Scientist: The target is a c-type cytochrome from Reinekea sp., and the binder is a 94-residue minibinder.

Target sequence: MKFLKFCSVLLTLSWLSLANGAMADNNGEVLYNQYCSVCHGVIGQGDDRWPGLNDTGDMTAPPHNEKGHTWRHSSDDLVKMTLMGYRDPYNATEILTMPAYEGLLTEHQVLSIIEHIKSWWTPDQIENQRKLNQ

Starting binder: MESEAERRRRRRRRLVERLGERVEELLKEEGIEMTEEEREAWERLQEELKELPPKEAKRAILEFKKVSEEIWELIFDAFMAIRIDDPELFPLPF

In silico complex, binder last:
């Protein structure tokens, strides 16, 4: 009886873990909030100082919502930028100002994040980005 | 041979040259013509970006917005394009 109960709990926990992991891996909103929102804001509003510098003299995180320029890039280019990370070209060090997500996020996961970001864009901005994806 | 500082200066000069080229391409693609004031300020900014210390260069880019918000936005689009197309001008740890 105790062994069977223990096995049942383990199977239930495994099933719940798989379901939660699968949802987190493919949910753009969840992935955005986990990896992006600390810098770009929960609603894509960017750093409060944008367009300006932070305390160390680096460019602040831009908006991803309709007030920014993210929609001016193709999805393929946005994936490349997210995986590669970004260094402010005038930073005196090699330290990235946006982390590289290669090895942390897959291309599919970054595309899911982009779909969440697109929920903030105007119809004209969505259409503009759709044309860049051709 | 060539010091790290000399390599960084040469890369910066090449980056600014590529920035100038990319902004001109975007102007053609968008059908945008600069005014004489915008052109003069843009040419001055490019020379400043080659020579100014990093903080002053960043401020010069931000101050350019006062002259032309439209061209100012193209500068950021051009940096992003160069980063993708010629990432060695934007050295990144991998």
């Amino acid at each position: 009886m105790k062994f069977l109960k223990f096995c049942s709990v383990l199977l239930t926990l495994s099933w719940l873990s798989l379901a939660n992991g699968a949802m987190a891996d493919n949910n753009g909103e969840v992935l955005y909030n986990q990896y992006c929102s600390v810098c770009h804001g929960v609603i894509g509003q960017g750093d409060d100082r944008w367009p300006g510098l932070n305390d160390t003299g680096d460019m602040t995180a831009p908006p991803h919502n309709e007030k920014g320029h993210t929609w001016r890039h193709s999805s393929d280019d946005l994936v490349k930028m997210t995986l590669m990370g970004y260094r402010d070209p005038y930073n005196a060090t090699e330290i990235l100002t946006m982390p590289a997500y290669e090895g942390l996020l897959t291309e599919h996961q970054v595309l899911s994040i982009i779909e969440h970001i697109k929920s903030w864009w105007t119809p004209d901005q969505i259409e503009n980005q759709r044309k860049l994806n051709q | 041979m060539e010091s790290e500082a000399e390599r960084r200066r040469r890369r910066r000069r090449r980056l600014v040259e590529r920035l100038g080229e990319r902004v001109e391409e975007l102007l053609k693609e968008e059908g945008i013509e600069m005014t004489e004031e915008e052109r003069e300020a843009w040419e001055r900014l490019q020379e400043e970006l080659k020579e100014l210390p990093p903080k002053e260069a960043k401020r010069a880019i931000l101050e350019f917005k006062k002259v032309s918000e439209e061209i100012w936005e193209l500068i950021f689009d051009a940096f992003m394009a160069i980063r993708i197309d010629d990432p060695e001008l934007f050295p990144l740890p991998f």

What is the site like?

Colleague: It combines target helix residues, including H69, R72, D77, K80 and M81, with loops bearing P51, L53, M59, Y86, P89 and Y90. The binder meets it mainly through its third and fourth helices and its tail. All structures and changes in binding here are predictions, not measurements.

Scientist: What do the binder replacements L62V, E73M and I82L do together?

Colleague: They are predicted to impair binding. In the parent sequence, our best design so far, L62 rests against target P51, G52 and L53, E73 forms a salt bridge with target R72, and I82 has no steady contact. The variant cannot be placed reliably, so the cause is unclear.

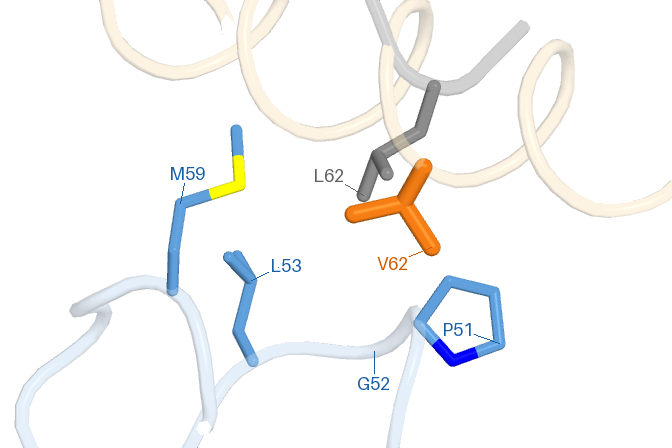
L62V near target P51, G52, L53 and M59, with the old side chain gray, the new one orange and target residues blue. These views use one predicted model apiece and draw its polar contacts as dashes; the discussion ignores those that don't recur across predictions.

Scientist: And L62V alone?

Colleague: It is predicted to destabilize the complex, again with an uncertain pose. Valine is shorter than leucine and may not reach the target loop around P51.

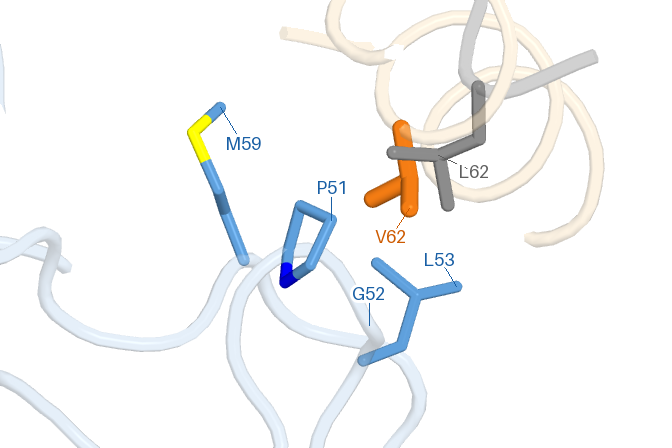
L62V beside target P51, G52, L53 and M59.

Scientist: What about R83Y, I84D and F90W?

Colleague: That set is predicted to diminish binding sharply. R83 hydrogen-bonds to the target's G85 backbone, I84 touches target D77 and M81, and F90 lies on target Y86 and P89. An aspartate might repel target D77, but without a dependable pose no single replacement can be blamed.

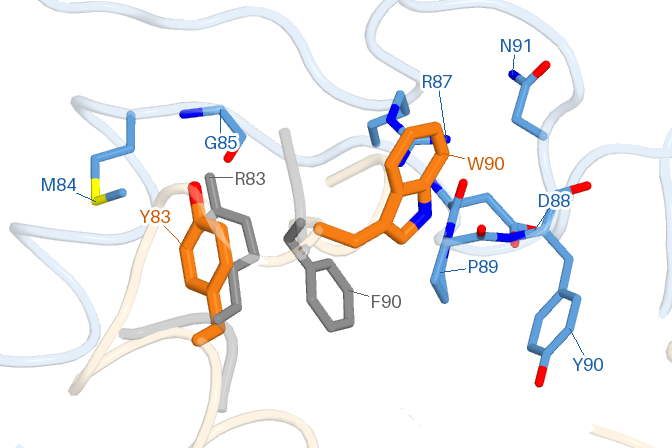
R83Y and F90W, overlaid on the parent pose, near target M84, G85, R87, P89 and Y90.

Scientist: How does W72F fare?

Colleague: It is predicted to leave binding essentially unchanged. Either ring sits on target P51, suggesting the smaller one suffices. The parent sequence keeps tryptophan.

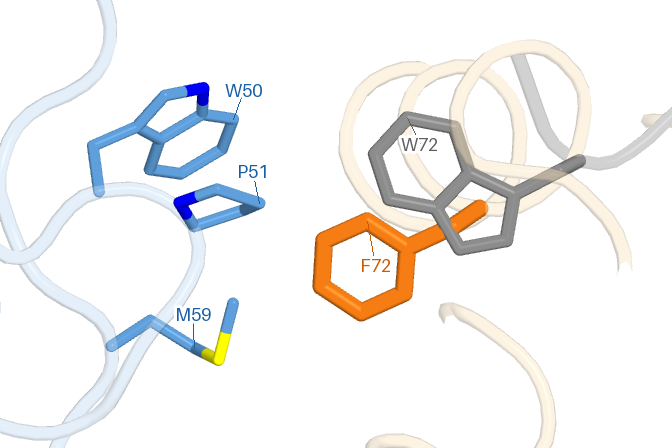
W72F with target W50, P51 and M59.

Scientist: What follows from E73K?

Colleague: The charge reversal is predicted to impair binding. The new pose is uncertain, but lysine cannot keep glutamate's salt bridge to target R72 and may repel that arginine.

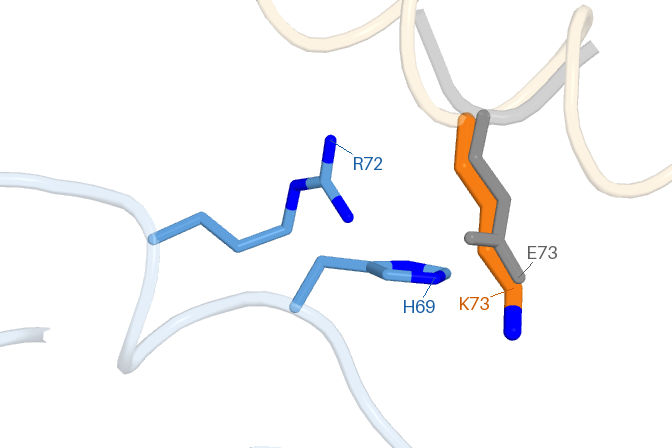
E73K, overlaid on the parent pose, near target H69 and R72.

Scientist: How about P54I, P87E and F90M?

Colleague: Together they are predicted to destabilize the complex. P54 rests on target Y90, P87 grazes target M84, and F90 covers target Y86 and P89. Losing those rings could loosen the fit, though no trustworthy pose supports that explanation.

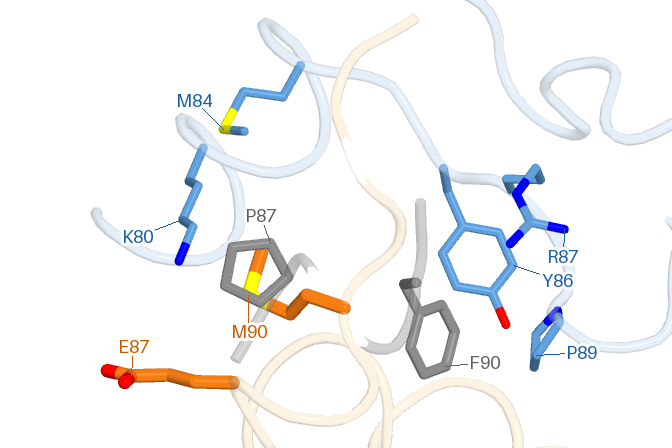
F90M and P87E near target K80, M84, Y86, R87 and P89.

Scientist: And a round with L49F, R83W and P87W?

Colleague: These are predicted to impair binding severely. L49 meets target Y90 through packing and a backbone hydrogen bond, while R83 and P87 lie along the target's M84 to Y86 stretch. Bulky rings may crowd these spots, but the variant has no clear placement.

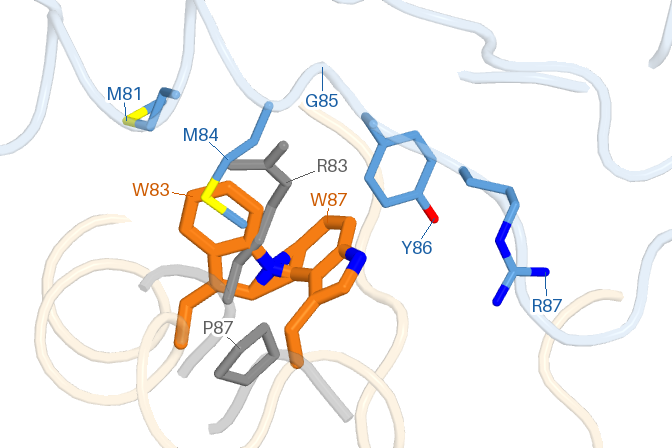
R83W and P87W near target M81, M84, G85, Y86 and R87.

Scientist: What does R83Y do by itself?

Colleague: It is predicted to improve binding, and it enters the parent sequence. Arginine bonds to the target's G85 backbone and touches Y86, whereas tyrosine lies against target M84, Y86 and R87. A neutral ring plausibly suits this surface better than a positive charge near target R87. The earlier set containing R83Y evidently masks its benefit.

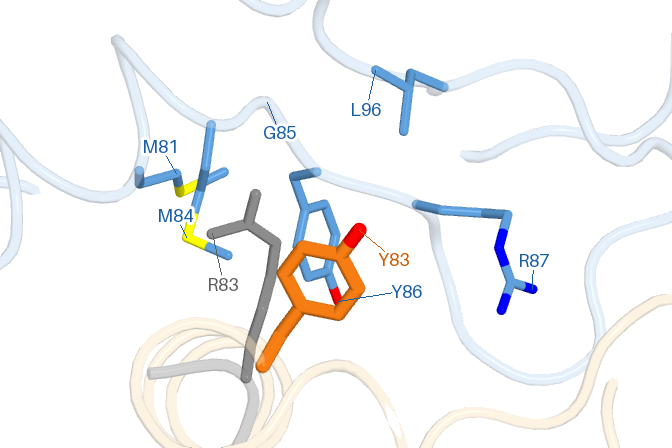
R83Y among target M81, M84, G85, Y86 and R87.

Scientist: What happens with K58Q?

Colleague: This replacement is predicted to stabilize the complex and is carried forward. Lysine bonds to the target's G57 backbone and touches Y90. Glutamine keeps the Y90 contact, adds target L53 and M59, and hydrogen-bonds to target N91. An uncharged amide may be easier to bury there while still bonding.

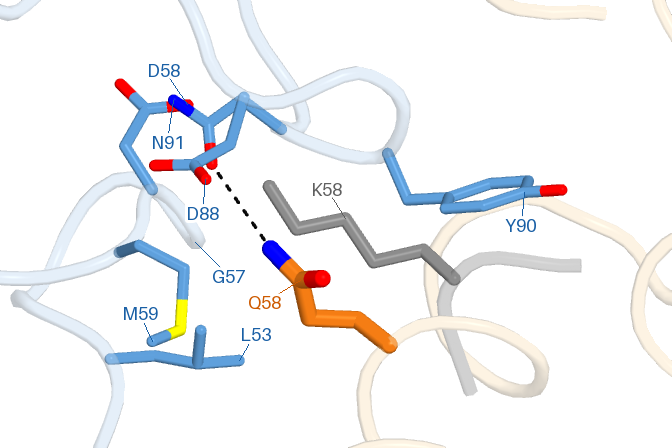
K58Q with target L53, G57, M59, Y90 and N91.

Scientist: And I84L?

Colleague: It is predicted to boost binding, so the parent sequence takes it too. Isoleucine now touches only target D77, while leucine also reaches target K80 and M81. Branching farther from the backbone seems to fit this helix face better. Binder Y83 also gains a hydrogen bond to the target's G85 backbone.

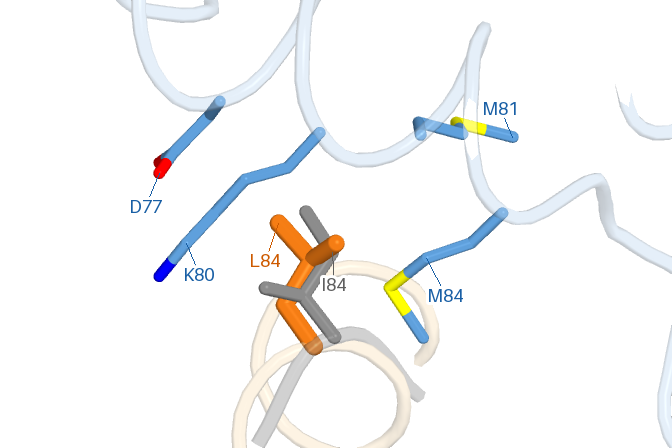
I84L against target D77, K80, M81 and M84.

Scientist: How does L62V behave in this background?

Colleague: Here it is predicted to destabilize the complex greatly. L62 now spans target P51, G52, L53 and M59. The valine variant's pose is unreliable, but too short a reach remains a reasonable explanation.

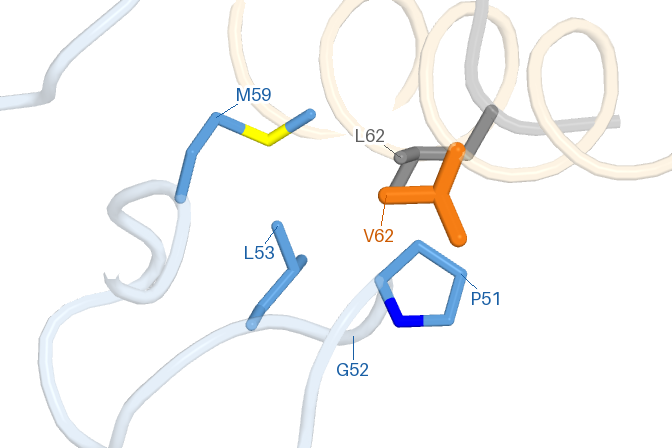
L62V facing target P51, G52, L53 and M59.

Scientist: What about M80V, Y83S and F90K?

Colleague: The combination is predicted to diminish binding steeply. M80 lies on target H73, D77 and M81, while Y83 and F90 flank target Y86. Smaller or charged side chains probably sacrifice that packing, though the pose is unresolved and their effects cannot be separated.

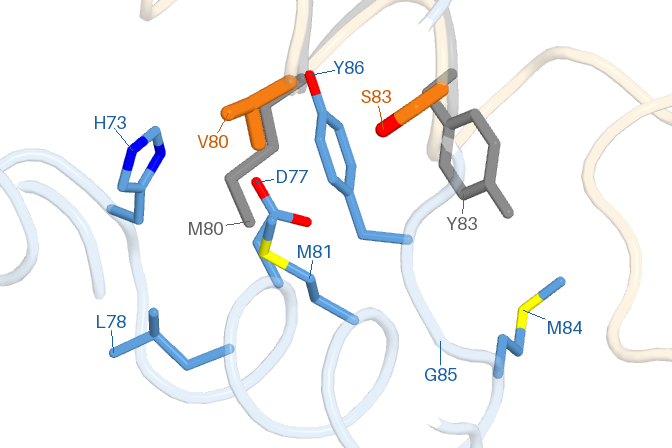
M80V and Y83S near target H73, D77, M81, M84 and Y86.

Scientist: And V16M, Q58I and Y83W?

Colleague: They are predicted to impair binding heavily. V16 only brushes target Y90. Isoleucine cannot make Q58's hydrogen bond to target N91, and tryptophan may be too large for Y83's place beside target Y86. Both ideas are tentative without a credible pose.

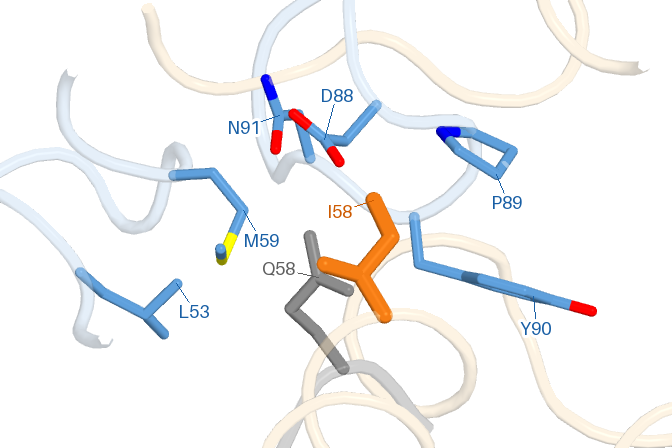
Q58I, overlaid on the parent pose, near target L53, M59, Y90 and N91.

Scientist: What comes of P54F, K65S and F76H?

Colleague: This round is predicted to diminish binding. F54 keeps proline's contact with target Y90 and adds N91, while position 65 still only skims target P51. H76 trades phenylalanine's contact with target M59 for packing on W50 and H69 and hydrogen bonds to H69 and D88. Binder Q58 loses target M59 and N91, and binder L62 loses P51, which may outweigh the gains.

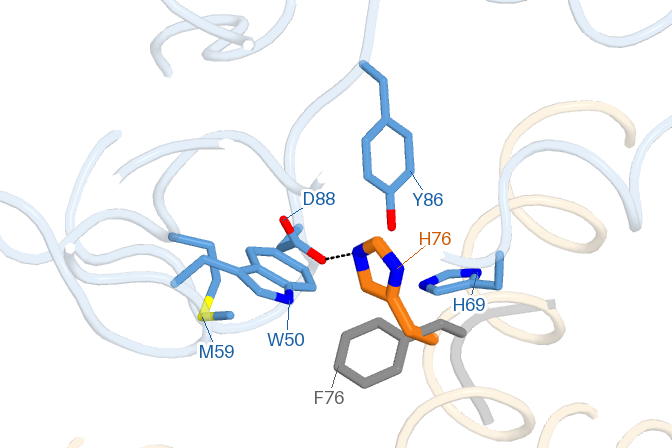
F76H with target W50, M59, H69, Y86 and D88.

Scientist: What does F76E do?

Colleague: It is predicted to destabilize the complex markedly. Glutamate hydrogen-bonds to target H69 but gives up the ring's contact with target M59, and binder Q58 and L62 suffer the same losses as before. The new bond may not repay the cost of a charge in place of nonpolar packing.

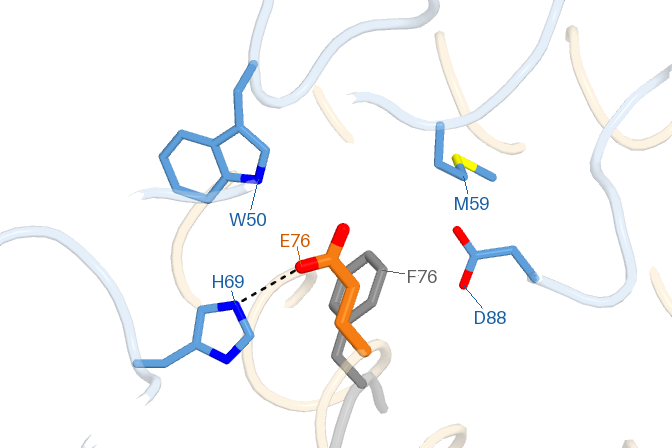
F76E with target W50, M59, H69 and D88.

Scientist: And F76E with K66E and P91K?

Colleague: Together they are predicted to improve binding, and all three are kept. E76 again exchanges target M59 for a bond to H69, and sits near the like charge of target D88. Position 66 has no steady contact before or after, and K91 loses proline's light touch on target R87 and P89. Binder K65 gains a bond to the target's P51 backbone, but the contacts do not really explain the reversal. Glutamate's effect apparently depends on its companions.

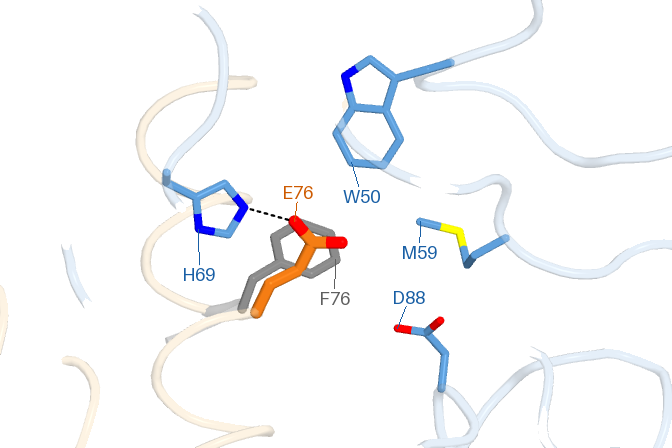
F76E, from the combined variant, near target W50, M59, H69 and D88.

Scientist: Which design is best overall?

Colleague: That last one, carrying K58Q, K66E, F76E, R83Y, I84L and P91K. It is predicted to bind far better than the start, with a confidently modelled interface.

Final binder: MESEAERRRRRRRRLVERLGERVEELLKEEGIEMTEEEREAWERLQEELKELPPKEAQRAILEFKEVSEEIWELIEDAFMAIYLDDPELFKLPF

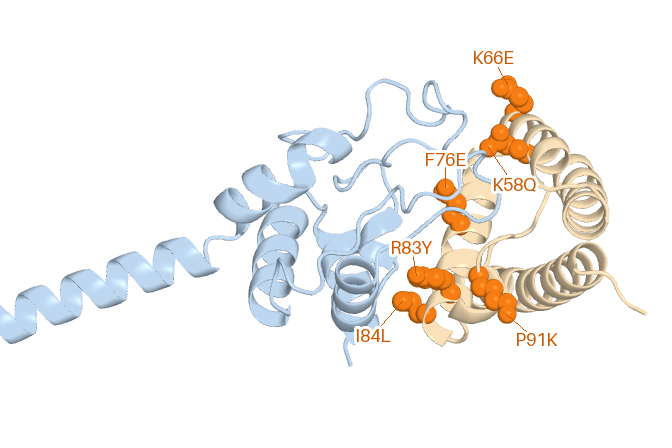
The final complex, with the target pale blue, the binder pale orange and side chains differing from the start as orange spheres.

Scientist: So what does this target want from a binder?

Colleague: The predictions favor nonpolar packing around target P89 and Y90, supplied by binder L49, P54, A57, I61, F79, F90 and F94, though none is tested singly. They favor glutamine at binder 58 for packing and hydrogen bonding, and leucine at 62 beside target L53. Along the target's D77 to Y86 stretch, the best design uses methionine at binder 80, with a tyrosine ring at 83 and leucine at 84 each predicted to help. Binder 72 accepts either tryptophan or phenylalanine. The predictions argue against valine at 62, lysine in place of glutamate at 73, and glutamate at 76 without its accompanying replacements.